# Redesigning a minibinder against an Anaerolineaceae transcriptional repressor

A phenylalanine marks this site, perched in the loop between a helix and a β-strand. It belongs to our target, a transcriptional repressor from Anaerolineaceae, or possibly one domain of it. All the structures and binding changes here are computed, and none is confirmed by measurement.

Target sequence: MRTSSISNAILKVLESQDDHLTAKEIYEIMKKTFTAVDTSTIYRALERLVHVGKVSVSDMGGTAVVYELVSKNPHHHLVCEKCHKQITFRNEKVSDFLDSIEKESGFQITTNHLVLFGICPECQKKK

Starting binder, 93 residues: DEMRRFGRFLARFAEPATLTLMGSRDSAILDLLQVPGRGPSSLVIEYDARTGALRVYERRGRRRRRVRVSPADRRAILALMRRAYRFVQSLLQ

Co-folded model of the target and the binder:
């Protein structure tokens, strides 16, 4: 149950933040409770949680992937290409579209995300 | 039938997968991310709507390796990516 203790703590961290976090951010929070924990232990626990479908992993266009709890109410991101400002939003049409891809292809997907890149209103005014 | 062919193409790669659709005015990108024991890896499909170009590769860290795609698989992938692109456009305005 050693792995299960770390895994449960990771789930509680993700639940309490109600947001997506990098492995480094999870590690920084976890080491306040588990002083002997290292990053490799965090990565192994995250890998198991992703494998069993309790945690999703996403690439938001940055250098590090982010993790979040698997949810029935997924949220999506709009990112400005100029200033990199990010807005989180929810949209039933996005969920329906991505679910249809899964059903029509027969491929099973643990979670899905949409990331839109555009130019925010402030950046549009600058030129 | 094109969607079923796309599903069989995807089955050549590891499961499970997280699907991320990334989109802009000029492109759509489908990223199927996995976290294997050696860190995260992705199958990435990039569609450039201005040229019609399709790029398919695996990414692990900074390494990219081109994936060879049969003409029939390419047609199925392209059909999906055009559909995804139009959906992205409907959301952008």
């Amino acid at each position: 149950m050693r792995t299960s203790s770390i895994s449960n703590a990771i789930l509680k961290v993700l639940e309490s933040q109600d947001d997506h976090l990098t492995a480094k951010e999870i590690y920084e929070i976890m080491k306040k409770t588990f002083t002997a924990v290292d990053t490799s232990t965090i990565y192994r626990a995250l890998e198991r949680l992703v494998h069993v479908g309790k945690v999703s992993v996403s690439d938001m266009g940055g250098t590090a992937v982010v993790y979040e709890l698997v949810s029935k109410n997924p949220h999506h991101h709009l990112v400005c290409e100029k200033c990199h400002k990010q807005i989180t939003f929810r949209n039933e049409k996005v969920s329906d579209f991505l679910d249809s891809i899964e059903k029509e292809s027969g491929f099973q997907i643990t979670t899905n995300h949409l990331v839109l890149f555009g130019i925010c209103p402030e950046c549009q005014k600058k030129k | 039938d094109e969607m079923r062919r796309f599903g069989r193409f995807l089955a050549r790669f590891a499961e499970p997968a997280t699907l991320t659709l990334m989109g802009s005015r000029d492109s759509a990108i489908l990223d199927l991310l996995q976290v294997p024991g050696r860190g995260p890896s992705s199958l990435v499909i990039e569609y450039d709507a201005r040229t019609g170009a399709l790029r398919v590769y695996e990414r692990r860290g900074r390494r990219r390796r081109r994936v060879r795609v049969s003409p029939a698989d390419r047609r199925a992938i392209l059909a999906l990516m055009r559909r995804a692109y139009r959906f992205v456009q409907s959301l952008l305005q």

That phenylalanine is the target's Phe107. The binder's first strand pairs, backbone to backbone, with target residues 111–117. Its two helices lie against the target helix running from Lys93 to Ser105, while its second strand reaches the region around target Glu47, Val57 and Asp59. Each trial edits the working design, the best binder so far.

## Trial 1: Ala11Arg/Pro36Thr/Leu80Phe

This variant is predicted to bind about as well as the starting design, which stays in place. From the binder's first helix, Arg11 reaches target Phe107 and hydrogen-bonds to the Gly106 backbone. Loop residue Thr36 only grazes target Glu47, as proline did, and Phe80, in the second helix, inherits leucine's contact with target Ile101. Lost packing against target Phe97 may offset the gains.

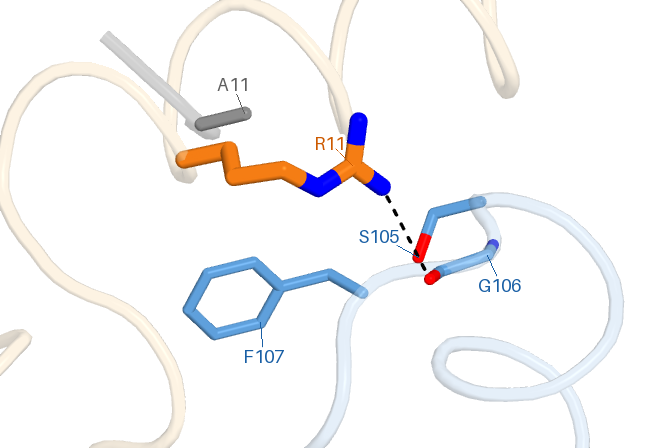
Ala11Arg beside target Gly106 and Phe107, with the old side chain gray, the new one orange and target residues blue. Here and below, any dashes link polar atoms that lie close in one sampled model; the description keeps to bonds found in a majority of the models.

## Trial 2: Ala17Glu/Val35Ala/Leu80Pro

The prediction is essentially no change, so the edits are dropped. Loop residue Glu17 packs on target Val50, and its backbone bonding shifts from target Thr110 to Thr111. In the second strand, Ala35 gives up valine's contacts with target Glu47, Val50 and Val57, while Pro80 loses target Ile101. Either those contacts matter little or Glu17 compensates.

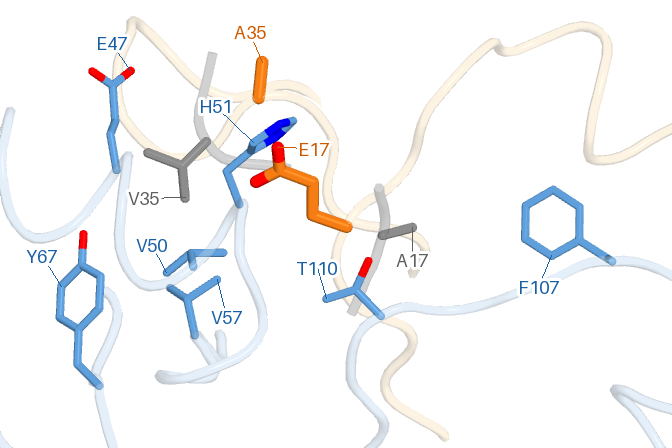
Ala17Glu and Val35Ala near target Glu47, Val50, Val57 and Thr110.

## Trial 3: Glu15Ala/Pro16Gly

Predicted affinity holds steady, and we keep the starting design. Both positions lie in the loop before the binder's first strand and only skim the target, before and after; the new residues sit near its Phe107 and Gln108. With so little contact, there is presumably little to lose.

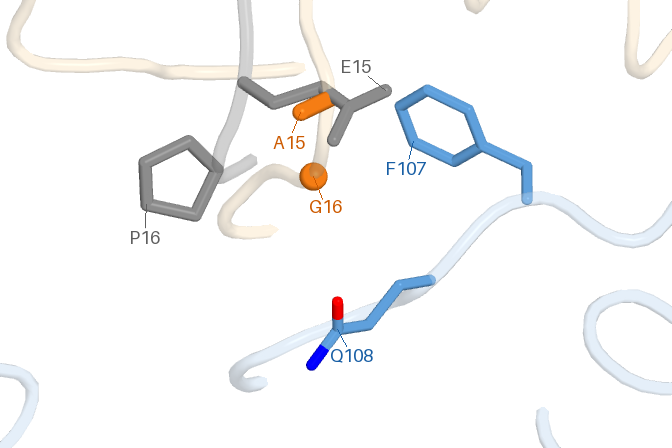
Glu15Ala and Pro16Gly near target Phe107 and Gln108, with the old binder laid onto the new pose.

## Trial 4: Thr18Ala/Gly23Lys/Gly37Ser

These edits enhance predicted affinity, and the variant becomes the working design. In the first strand, Ala18 loses threonine's hydrogen bonds to target Val57 and Thr111 and packs on Ser58 and Thr111. Lys23 preserves the backbone pairing with target Val115 and Phe117, while loop residue Ser37 loses glycine's bond to target Glu47.

The binder's unedited Pro16 now rests on target Gln108 and Thr110. A better-seated loop may be the benefit, but the contacts give no clear explanation.

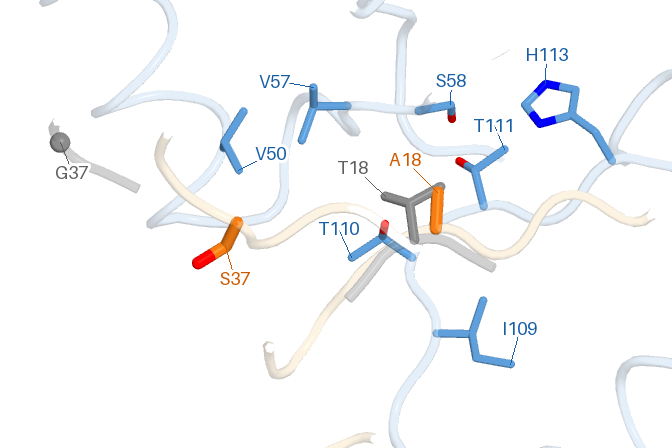
Thr18Ala and Gly37Ser, with target Val50, Val57, Ser58 and Thr111.

## Trial 5: Pro16Gly/Ala18Val/Arg38Ala

Modelled recognition of the target is poorer, and the variant is set aside. Gly16 surrenders proline's packing on target Gln108 and Thr110, and Val18 trades target Ser58 and Thr111 for Val57. Loop position 38 has no lasting contact either way. Pro16Gly was tolerated in trial 3, when proline had little to hold; it may cost more now, though the branched valine could equally be responsible.

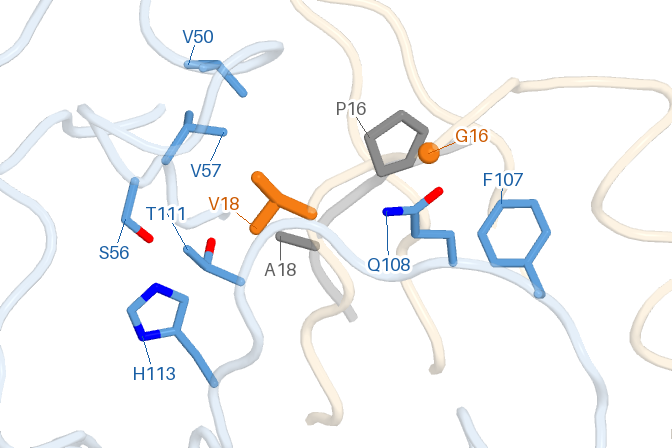
Ala18Val and Pro16Gly, with target Val57, Phe107, Gln108 and Thr111.

## Trial 6: Ala14Tyr/Pro16Arg/Thr20Asn/Asp31Glu

This variant is predicted to be a better binder, and all four edits carry forward. Loop residue Tyr14 packs on target Phe107, which alanine hardly reached. Arg16 keeps the packing on target Gln108 and Thr110 and adds a hydrogen bond to the His51 backbone.

In the first strand, Asn20 retains threonine's bond to the target Asp59 backbone but packs on Ser58 instead of His113. In the second, Glu31 now touches that same aspartate despite their like charges. The longer loop side chains plausibly help, though no edit is isolated.

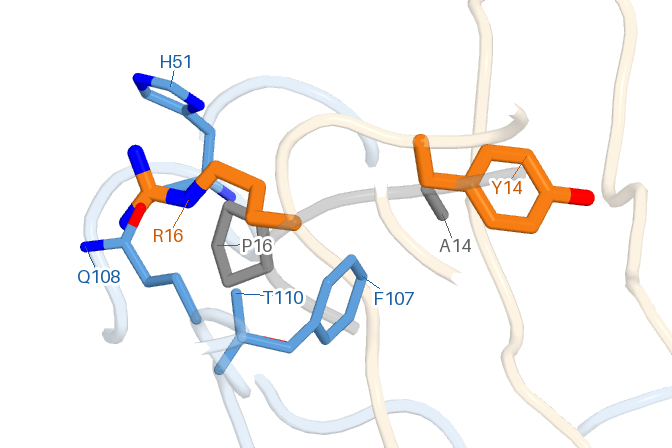
Pro16Arg and Ala14Tyr, with target His51, Phe107, Gln108 and Thr110.

## Trial 7: Leu10Ile/Leu19Glu/Leu33Glu/Val35Tyr

The prediction is a large regression, and we discard the variant. No reliable pose emerges, so we can only consider what the old residues did. Leu10, in the first helix, lay on target Phe107; Leu19, in the first strand, on target Ile101, Ile109 and Asn112; and Leu33 and Val35 shared target Val57. Two carboxylates in largely nonpolar surroundings are likely culprits, since burying an unpaired charge is costly.

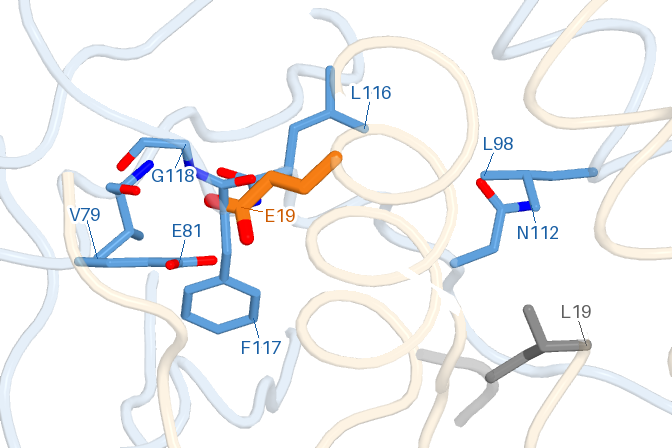
Leu19Glu near target Leu98 and Asn112, with the variant laid onto the earlier design's pose.

## Trial 8: Arg4Asn/Leu19Ala/Met22Ser/Leu80Phe

Predicted affinity falls sharply, so the working design stands. Ala19 keeps the backbone pairing but loses leucine's packing on target Ile101, Ile109 and Asn112. Further along the strand, Ser22 still touches target Val115 and Phe117. Asn4, in the first helix, remains peripheral, and Phe80 still meets target Ile101, as in the neutral trial 1. The space vacated at position 19 is the likeliest cause.

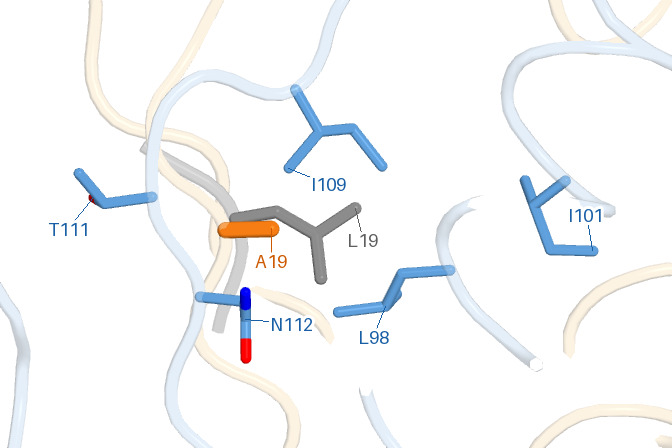
Leu19Ala among target Leu98, Ile101, Ile109 and Asn112.

## Trial 9: Pro36Arg/Glu58Arg

This pair enhances predicted affinity and is carried forward. Proline only brushed target Glu47, whereas Arg36 packs against it and forms a salt bridge, which threonine could not offer in trial 1. Position 58, in the binder's fourth strand, makes no lasting contact before or after. The salt bridge is the natural explanation, although the charge reversal could act indirectly.

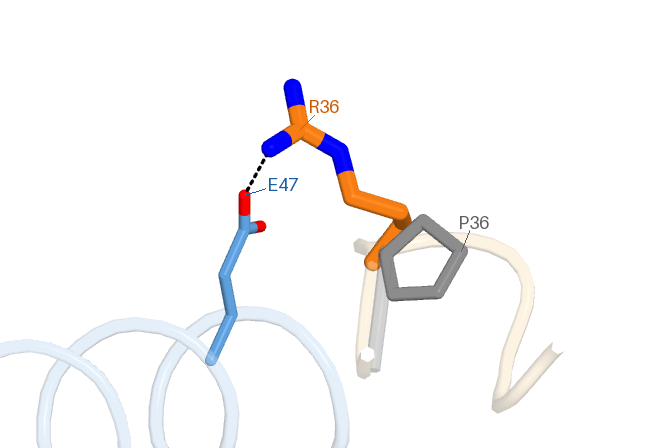
Pro36Arg beside target Glu47.

## Trial 10: Leu21Ile/Glu31Val

Modelled recognition is poorer, and neither edit is kept. In the first strand, Ile21 preserves leucine's backbone pairing and its packing on target Leu98 and Leu114. Val31 loses contact with target Asp59, as does the binder's Asn20. Removing a like-charge pair might seem helpful, but the lost packing, or isoleucine's different branching, may outweigh it.

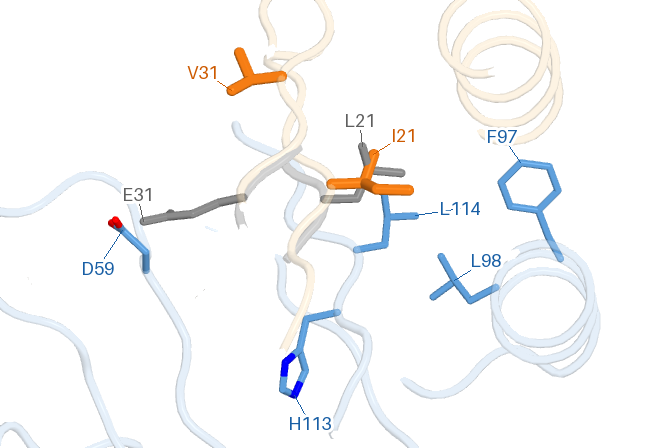
Leu21Ile and Glu31Val, with target Asp59, Leu98 and Leu114.

## Trial 11: Met3His/Leu19Tyr

This variant is predicted to be a much worse binder and is dropped. In the first helix, His3 keeps target Glu104 but loses methionine's contacts with Ile101 and Ser105. Tyr19 retains leucine's partners and also reaches target Leu98, which the binder's Leu21 no longer touches. That suggests crowding: alongside the alanine and glutamate variants, position 19 appears to need a medium-sized hydrophobe.

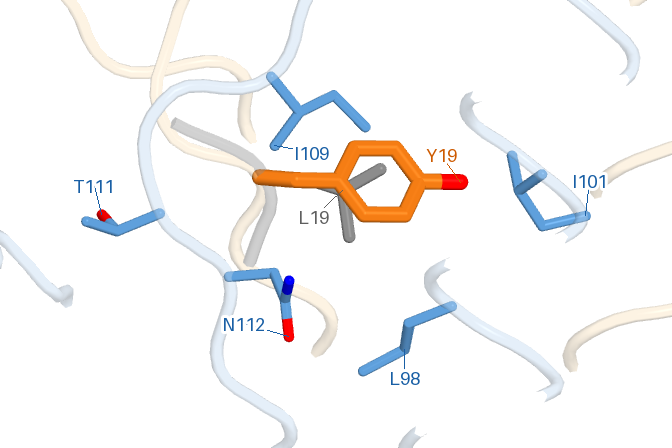
Leu19Tyr among target Leu98, Ile101, Ile109 and Asn112.

## Trial 12: Arg16Asn/Asn20Arg/Arg38Tyr/Gly39Phe

We get a large predicted regression, and the working design is unchanged. Asn16 still packs on target Gln108 and Thr110 but lacks the hydrogen bonds arginine now makes to His51 and Gln108. Arg20 keeps the bond to the target Asp59 backbone, while the binder's Met22 and Glu31 lose their packing on that residue.

Tyr38 gains target Ser40 and Tyr43, and its loop neighbour Phe39 finds no partner. The scattered losses may add up, and replacing glycine could strain the loop.

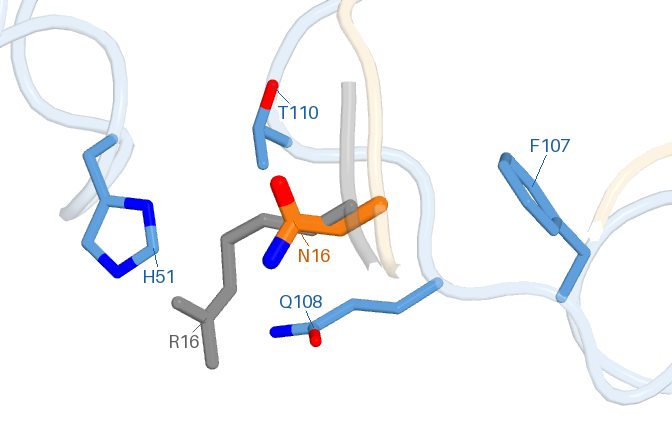
Arg16Asn near target His51, Gln108 and Thr110.

## Trial 13: Met3Leu/Gly7Ala

Predicted affinity goes down, so both first-helix edits are discarded. Leu3 keeps target Glu104 and Ser105 but, like histidine, misses Ile101. Ala7 gains packing on target Ser105, yet the binder's Tyr14 loses target Phe107 and its Leu19 loses target Ile101. Methionine's reach may matter, or the added methyl may nudge the helix away.

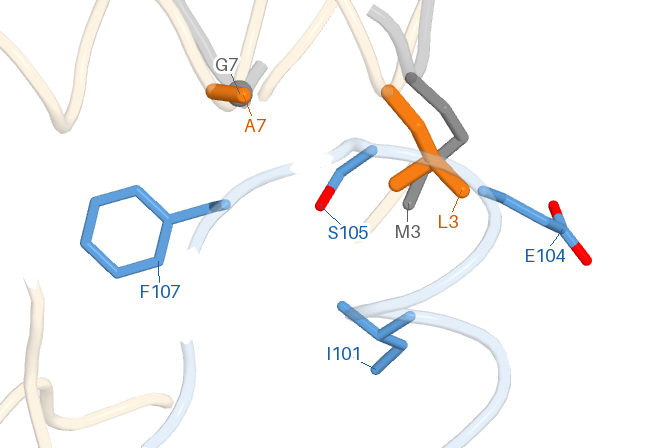
Met3Leu and Gly7Ala facing target Ile101, Glu104, Ser105 and Phe107.

## Trial 14: Leu21His/Leu80Tyr/Phe87Tyr

These edits reduce predicted affinity and are not kept. His21 retains leucine's contacts but sets a polar ring against target Leu98 and Leu114. In the second helix, Tyr80 still meets target Ile101. Tyr87 keeps target Phe97 and bonds to the Lys93 backbone, but loses packing on Lys93 and Val94. Added polarity probably suits this greasy surface poorly.

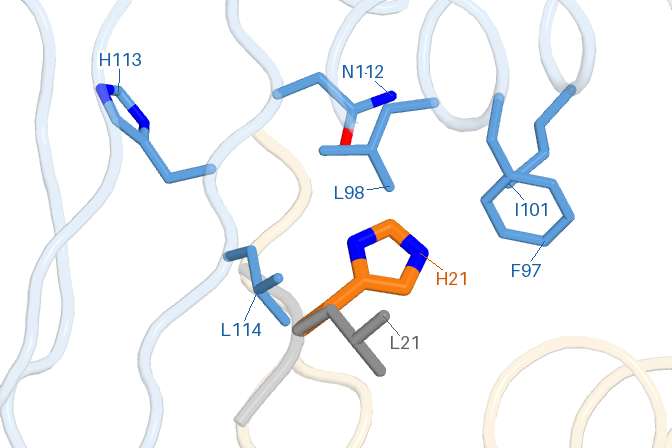
Leu21His near target Phe97, Leu98 and Leu114.

## Trial 15: Pro40Val/Phe87Ala/Val88Met

Modelled recognition is poorer, and we retain the working design. In the third strand, Val40 keeps target Val65 but loses proline's contact with Tyr43. Ala87 holds only target Phe97, giving up Lys93 and Val94, while its neighbour Met88 adds target Leu116 to Leu114. That addition apparently cannot repay the lost packing.

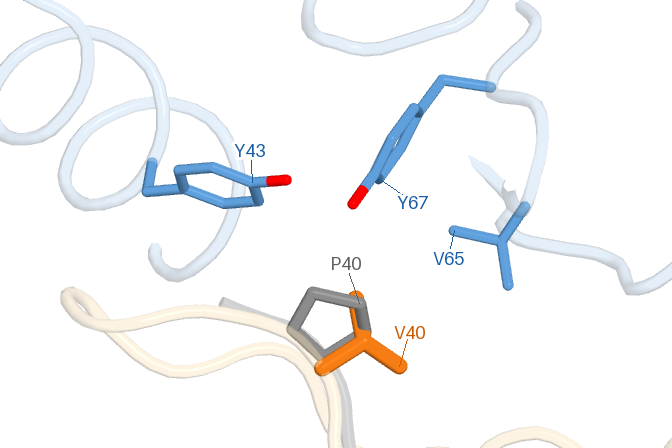
Pro40Val near target Tyr43, Val65 and Tyr67.

## Trial 16: Glu15Lys/Glu31Tyr

This variant is predicted to bind less well and is dropped. Lys15 stays at the margin of target Phe107 and Gln108. Tyr31 packs on target Asp59 without glutamate's repulsion, but the binder's Asn20 and Met22 both lose that aspartate. As with valine at position 31, disturbed neighbours may cost more than removing the charge gains.

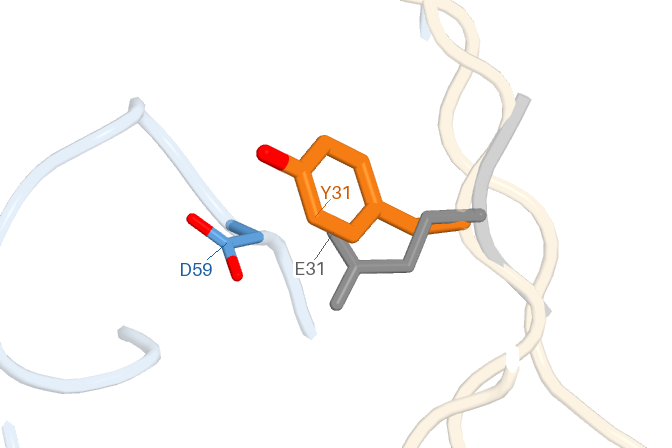
Glu31Tyr beside target Asp59.

## Trial 17: Glu2Leu/Phe6Leu/Asn20Ser/Ser37Gly

The prediction is no appreciable change, so the working design stays. Neither new leucine in the first helix holds the target, and their predecessors contributed little or no contact. Ser20 loses packing on target Ser58 and Asp59 but keeps the bond to the Asp59 backbone. Gly37 loses target Arg44 but preserves the backbone bond to Glu47 that serine has by now formed. The lost packing seems dispensable here.

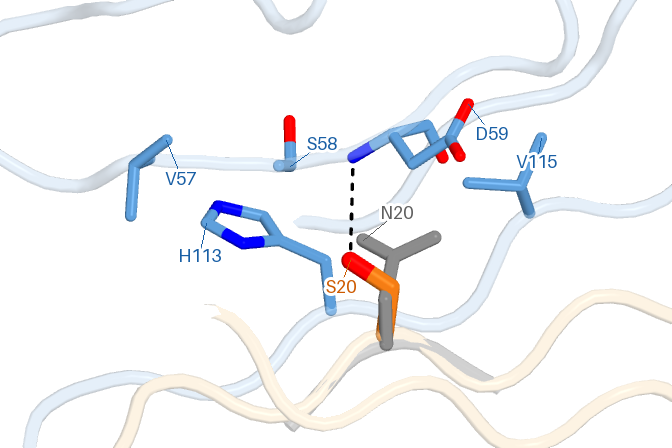
Asn20Ser near target Ser58, Asp59 and His113.

## The resulting design

The best design is the one from trial 9, which also carries the edits of trials 4 and 6. It is predicted to bind far better than the start, with a confidently modelled interface.

Final sequence: DEMRRFGRFLARFYERAALNLMKSRDSAILELLQVRSRGPSSLVIEYDARTGALRVYRRRGRRRRRVRVSPADRRAILALMRRAYRFVQSLLQ

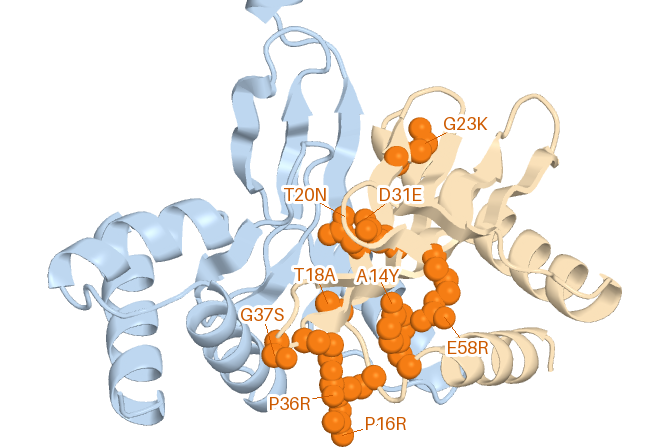
The final complex, with the target pale blue, the binder pale orange and side chains that differ from the start as orange spheres.

## What this target wants

Since edits came in groups, preferences at individual positions are inferences. The predictions favor a binder strand paired with target residues 111–117 and supported by well-fitted nonpolar side chains. Binder Leu19, against target Ile101 and Ile109, is the clearest case: every variant with a smaller, larger or charged residue there fares far worse. They also favor binder Leu21 against target Leu98 and Leu114, Met3 reaching target Ile101, and Phe87 covering target Lys93, Val94 and Phe97.

Around the rim, they favor an aromatic at binder position 14 for target Phe107, a long hydrogen-bonding side chain at 16 for target His51 and Gln108, and arginine at 36 for target Glu47. At binder position 20, asparagine and serine both appear acceptable for bonding to the target Asp59 backbone.

The predictions argue against putting charged or polar groups on the hydrophobic surfaces, or shrinking the side chains that cover them. Nor do they reward replacing binder Glu31 with valine or tyrosine to relieve its apparent repulsion with target Asp59. Strand pairing survives in several variants predicted to bind much less well, so it seems to need well-fitted side chains around it.